Substitutions in a minibinder against a Prevotellaceae DUF4292 domain-containing protein

Target sequence: MRTLRLLSVTACMAALMLATSCSSSKGLGRQRGDQQSEQTANQSKKKSSSASFAAQTSDLTDSVQRQTFLQHVNDNAQFARFITSKIKFSVEVGNQQMTLTGNLKMKRDDVIRLQLMAFGFVEAGRLEFTPDYVLIIDRINKQYLKVPYSQLDFLRNSNIDFYVLQSLFWNELFQPGKTRLLDSHLKSFRAEAGADDDVVIALEDGKLSYRWLADHSEAQVKMANIKYEDKYRGNYQLNWDYEDFRKEDGRSKAFPMTHKVIFNTPKKDIKFDMVLNYLGSEDNWETRTELSGKYRQVEIDEILRRFMAL

Starting binder, 69 residues: YDYAEEFRQTGLGPGELLRLQFELYRMGLEDLADDEDASEEEREELERNFRRALRQLLRYIRDNADDDD

The site consists of target strands and adjoining loops. Binder helix 1 lies along target M98 to T101, helices 2 and 3 meet the hydrophobic stretch from target A118 to V122, and acidic residues on helix 2 face target K142 and K294. All structures and binding effects here are computed, and none is measured. Each variant is compared with the reference, meaning the best design so far, and substitutions are always in the binder.

1. Once D31->E is introduced, the design becomes a tighter binder in the prediction. On helix 2, D31 forms a salt bridge with target K142. E31 keeps it, adds another to target R139, and both hydrogen-bonds to and rests against target Y295. The extra methylene probably brings the carboxylate within reach of these partners. This variant becomes the reference.

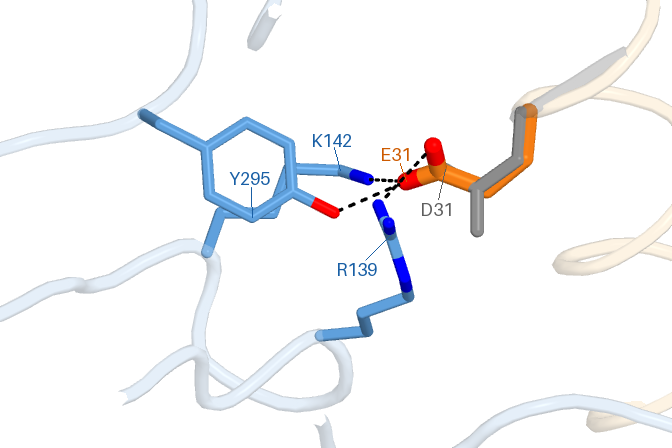
D31->E, with the old side chain in gray, the new one in orange and target R139, K142 and Y295 in blue. The close-ups each come from a single predicted structure, whose polar contacts are dashed; a bond that most other predictions lack is treated as absent in the text.

2. Bearing Y1->M, the binder is predicted to bind far less strongly. Y1, in the N-terminal loop, hydrogen-bonds to the backbone of target K86 and lies against target K86, K88, T101 and N277. The methionine variant cannot be placed reliably, so what becomes of these contacts is unknown. The reference stays.

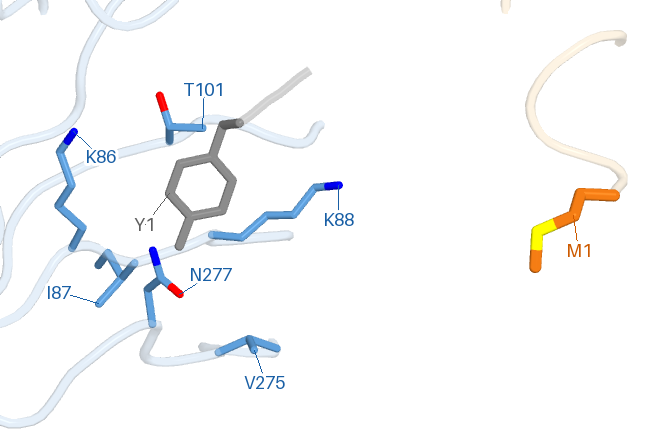
Y1->M, laid onto the reference pose, near target K86, K88, T101 and N277.

3. Next is Y1->F. Predicted verdict: neutral. F1 still touches target K86, T101 and N277, but gives up the hydrogen bond and the contact with target K88. The tyrosine hydroxyl therefore seems to contribute little. The reference keeps Y1.

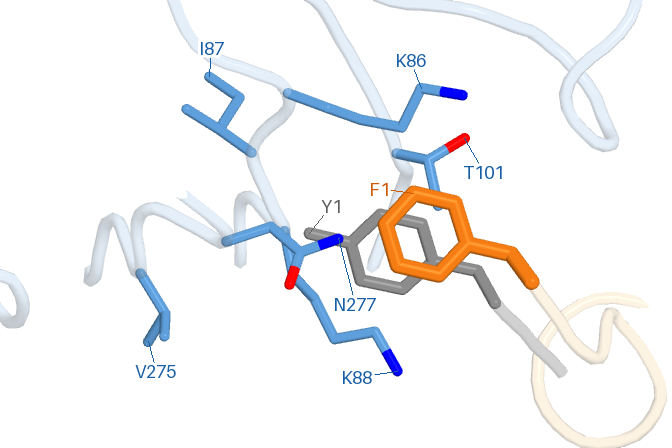
Y1->F beside target K86, K88, T101 and N277.

4. For the Q9->I variant, predicted binding strength shrinks sharply. Q9, on helix 1, hydrogen-bonds to the backbone of target T99, within a strand. An isoleucine side chain cannot make that bond, which may be why no dependable binding mode emerges. Q9 is retained.

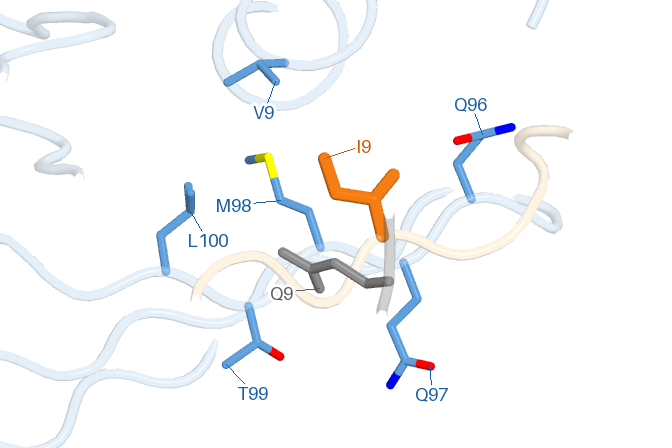
Q9->I beside target Q97, M98, T99 and L100.

5. Once Y3->E/L24->V is introduced, the design becomes a much weaker binder by computation, and its placement is uncertain. In the reference, loop residue Y3 covers target T101, F119 and G120, while L24 on helix 2 nestles among target A118, F119, F121 and V122. Either a charge or a shorter side chain could spoil this largely nonpolar packing, and the pair does not separate them. Neither is kept.

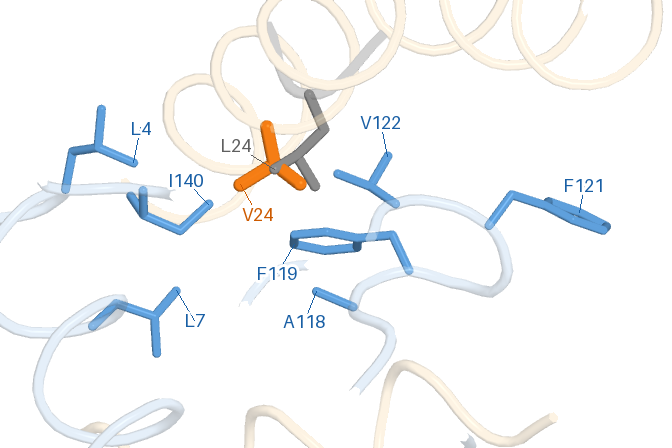
L24->V among target A118, F119, F121 and V122.

6. Bearing L24->A, the binder is expected to bind far less strongly. No trustworthy complex results, and a methyl group is presumably too small to fill the space that leucine occupies between target A118, F119, F121 and V122. Shortening this side chain is thus enough by itself for a large predicted loss. L24 stays.

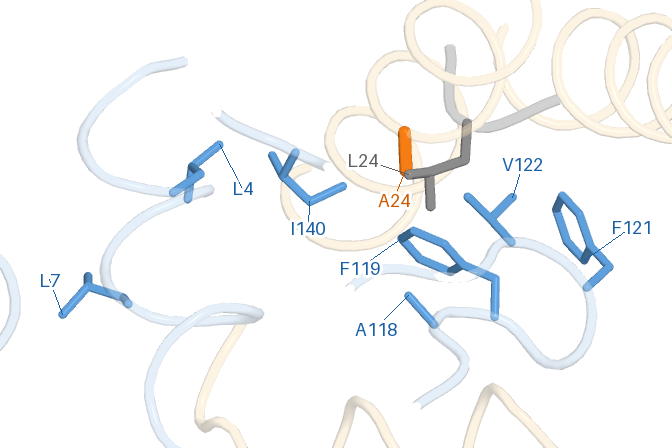
L24->A among target A118, F119, F121 and V122.

7. Next is Y1->M/Q21->S. Predicted verdict: gain. M1 touches target K86 and T101 but lacks the tyrosine's other contacts, and S21 on helix 2 only grazes target F119 and F121, as Q21 does. Elsewhere, binder E5 gains a hydrogen bond to target T99, binder T10 meets target T3, and binder D37 nears the like-charged target E290. Since Y1->M alone fares badly in variant 2, S21 makes the difference in this background, perhaps by letting the helices settle differently, though its own contacts do not show how. Both substitutions enter the reference.

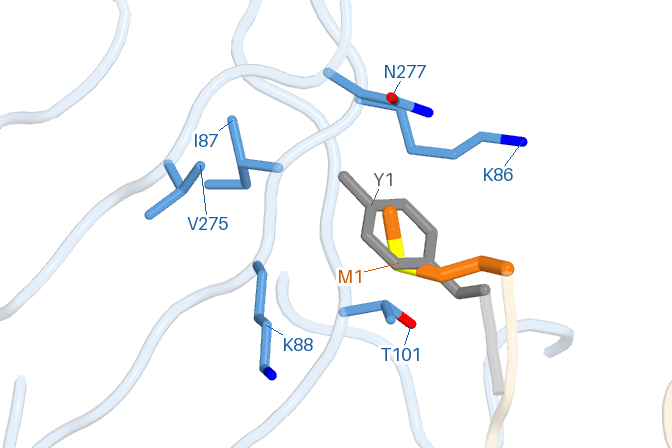
Y1->M in the paired variant, near target K86, K88, T101 and N277.

8. For the G15->P variant, computed binding strength holds about level. Neither residue has a lasting target contact from this spot at the start of helix 2, where proline is often tolerated. Binder D37 is no longer close to target E290, with no evident benefit. The reference is unchanged.

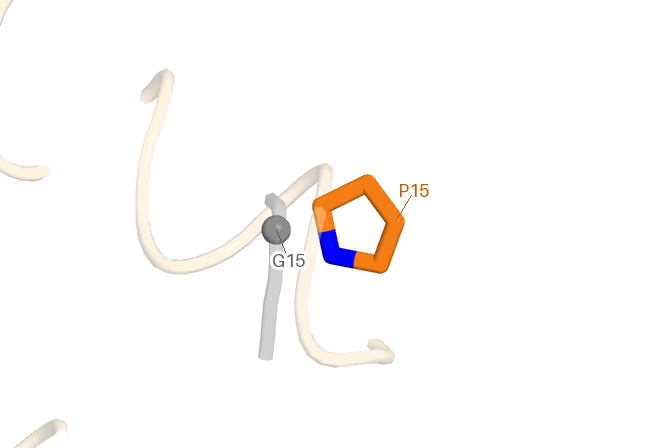
G15->P, with no target residue close enough to be drawn.

9. Once F50->L is introduced, the modelled binder becomes much weaker. F50, on helix 3, lies against target F121, whereas the leucine variant finds no reliable position on the target. Leucine is also hydrophobic, so the size or flat face of the ring probably matters. F50 is retained.

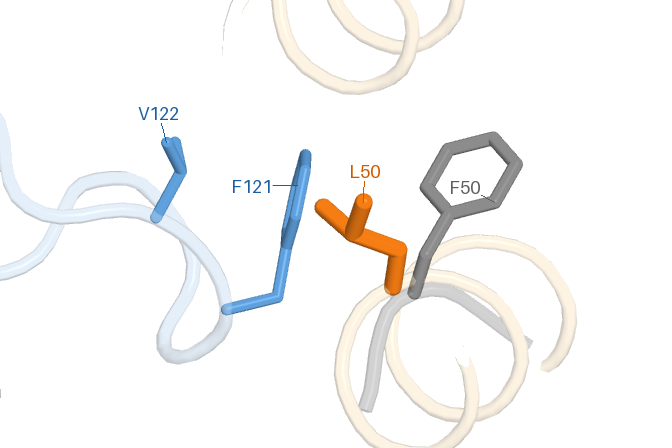
F50->L, laid onto the reference pose, near target F121 and V122.

10. Bearing Q9->I/M27->K, the binder is predicted to hold the target far less strongly, and the complex is poorly defined. Q9 touches target M98 and bonds to the target T99 backbone, while M27 on helix 2 contacts target V122 and I140. Lysine would put a charge against those nonpolar side chains, but Q9->I is already damaging alone, so the share due to K27 is unknown. Both are dropped.

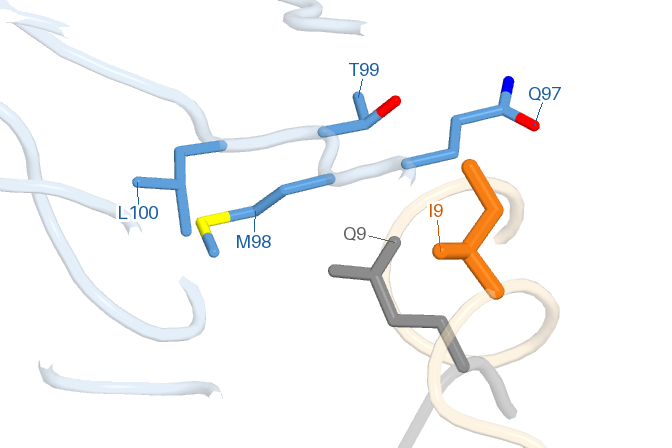
Q9->I in the paired variant, beside target Q97, M98, T99 and L100.

11. Next is G28->N. Predicted verdict: a large loss. G28, on helix 2, only brushes target V122, and the asparagine variant cannot be positioned with any certainty. There may be no room for a side chain here, although so faint a contact does not establish that. G28 stays.

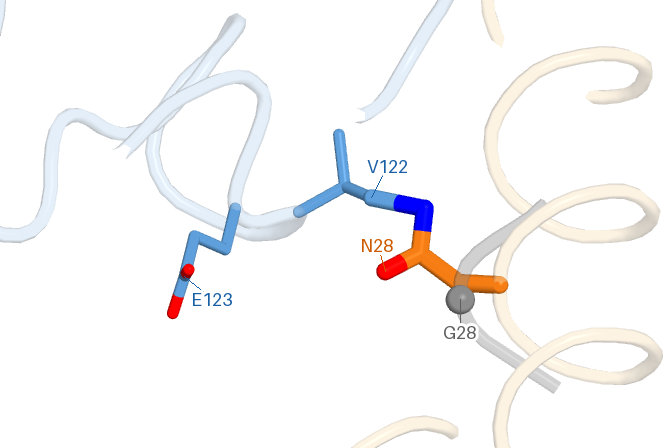
G28->N near target V122 and E123.

12. For the F50->I variant, predicted binding strength falls steeply. I50 still touches target F121. Elsewhere, binder M1 picks up target K88, binder T10 loses target T3, and binder D37 leaves target E290. Together with variant 9, this suggests that an aliphatic contact cannot replace the packing of two aromatic rings. The reference keeps F50.

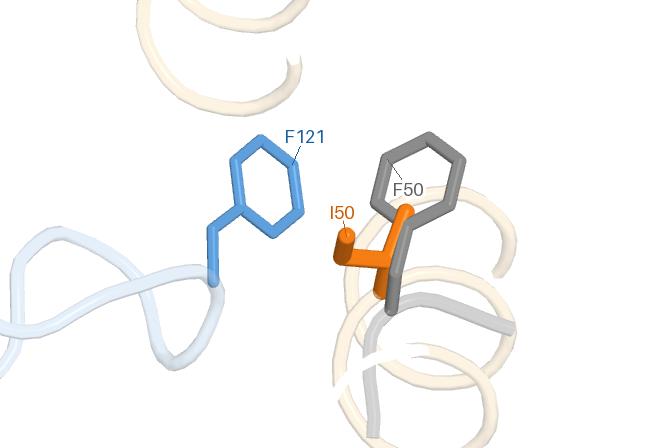
F50->I beside target F121.

13. Once A53->S is introduced, the design becomes a tighter binder in the model. On helix 3, S53 preserves the alanine's contact with target F121 and adds a hydrogen bond to the backbone of target F119. Binder L17 also comes to rest on that same F119. The small hydroxyl plausibly satisfies a polar backbone group without crowding the neighbouring rings. S53 joins the reference.

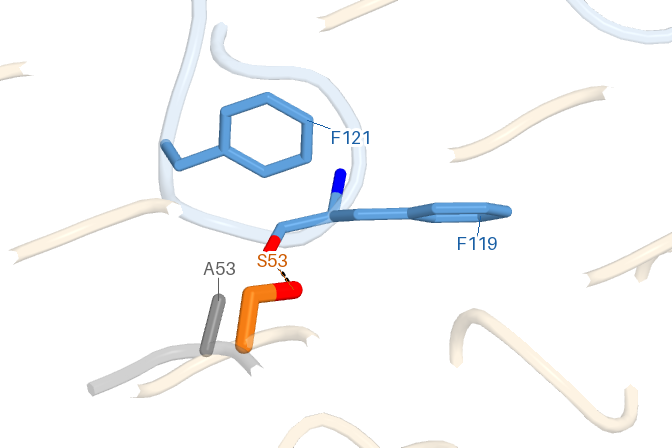
A53->S beside target F119 and F121.

14. Bearing N49->R, the binder is expected to bind with about the same strength. Both side chains reach from helix 3 to target F121, and arginine adds a hydrogen bond to its backbone. Binder L12 gains contact with target R5, but binder R19 also approaches that like charge. These effects may cancel, or the new bond may be worth little. N49 stays.

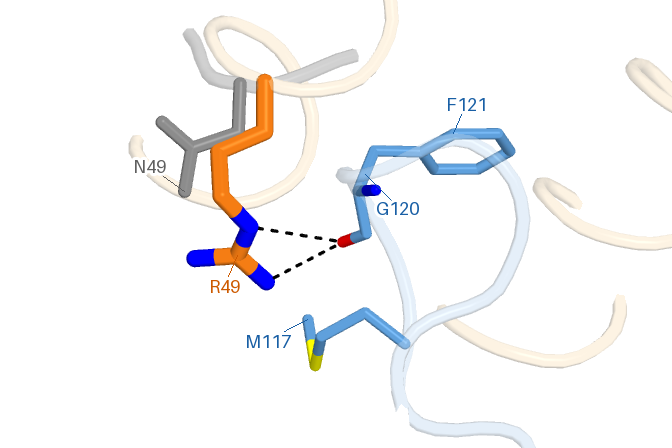
N49->R near target M117, G120 and F121.

15. Next is P14->A. Predicted verdict: neutral. Neither proline nor alanine engages the target consistently from the start of helix 2, and the rigidity of proline appears unnecessary here. The reference is unchanged.

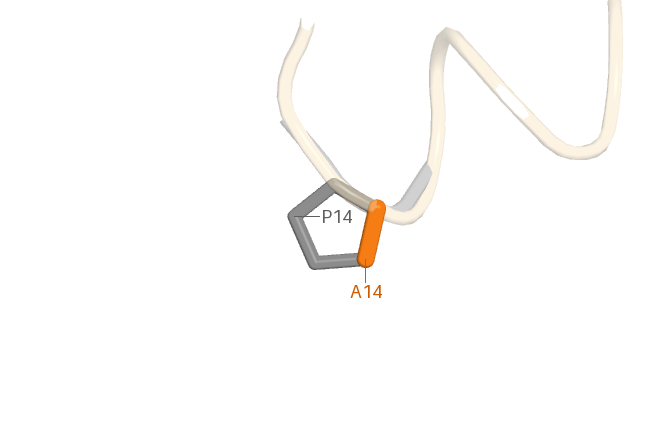
P14->A, with no target residue near enough to be shown.

16. For the Y25->V variant, computed binding strength shrinks. Both residues contact target F121 from helix 2, so no lost partner explains the result. Valine probably covers less of the ring, and its beta branch is less suited to a helix. Y25 is retained.

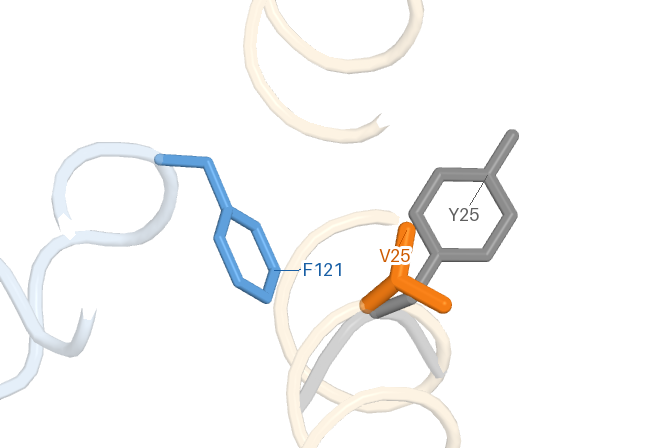
Y25->V beside target F121.

17. Once Y3->N/N49->R is introduced, the binder is predicted to be neither tighter nor weaker. N3 gives up the tyrosine's contacts with target T101 and G120, but stays on target F119 and hydrogen-bonds to its backbone. R49 again bonds to the target F121 backbone. Binder E6 loses its bond to the target T101 backbone, and binder L46 leaves target F121, so gains and losses may balance. Neither substitution is kept.

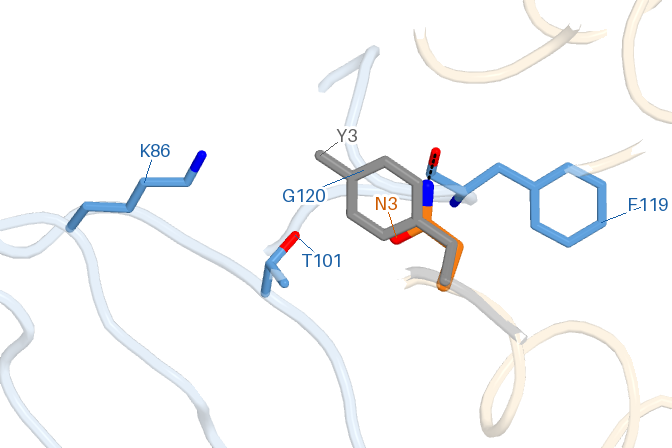
Y3->N near target K86, T101, F119 and G120.

The best design overall is variant 13, which carries Y1->M/Q21->S/D31->E/A53->S. Its interface is modelled with confidence, and it is predicted to bind far better than the starting design.

Final sequence: MDYAEEFRQTGLGPGELLRLSFELYRMGLEELADDEDASEEEREELERNFRRSLRQLLRYIRDNADDDD

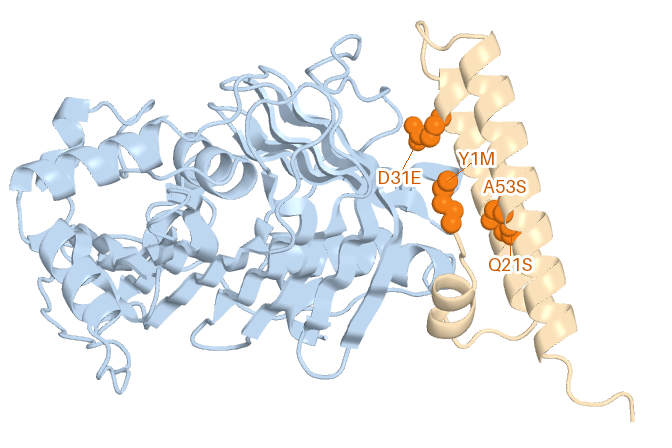
The final complex, with the target in pale blue, the binder in pale orange and the side chains that differ from the start as orange spheres.

The predictions favor a binder that surrounds target F119 and F121 with well-fitted hydrophobic side chains. On the binder, that means leucine at 24, touching both rings, and aromatic residues at 25 and 50 against target F121. Binder F7, L17, L20, M27 and L46 extend this nonpolar surface, though none is tested alone.

Around that core, the predictions favor polar groups of suitable reach: glutamine at 9 for the target T99 backbone, serine at 53 for the target F119 backbone, and glutamate at 31 for target R139, K142 and Y295. An extra hydrogen bond does not always help, as binder R49 shows, and methionine at 1 is favored only alongside serine at 21. Binder positions 14 and 15 tolerate the changes tried. The changes to avoid are shortening L24, trading the rings at 25 or 50 for branched aliphatic groups, replacing Q9 with isoleucine, and enlarging G28 to asparagine.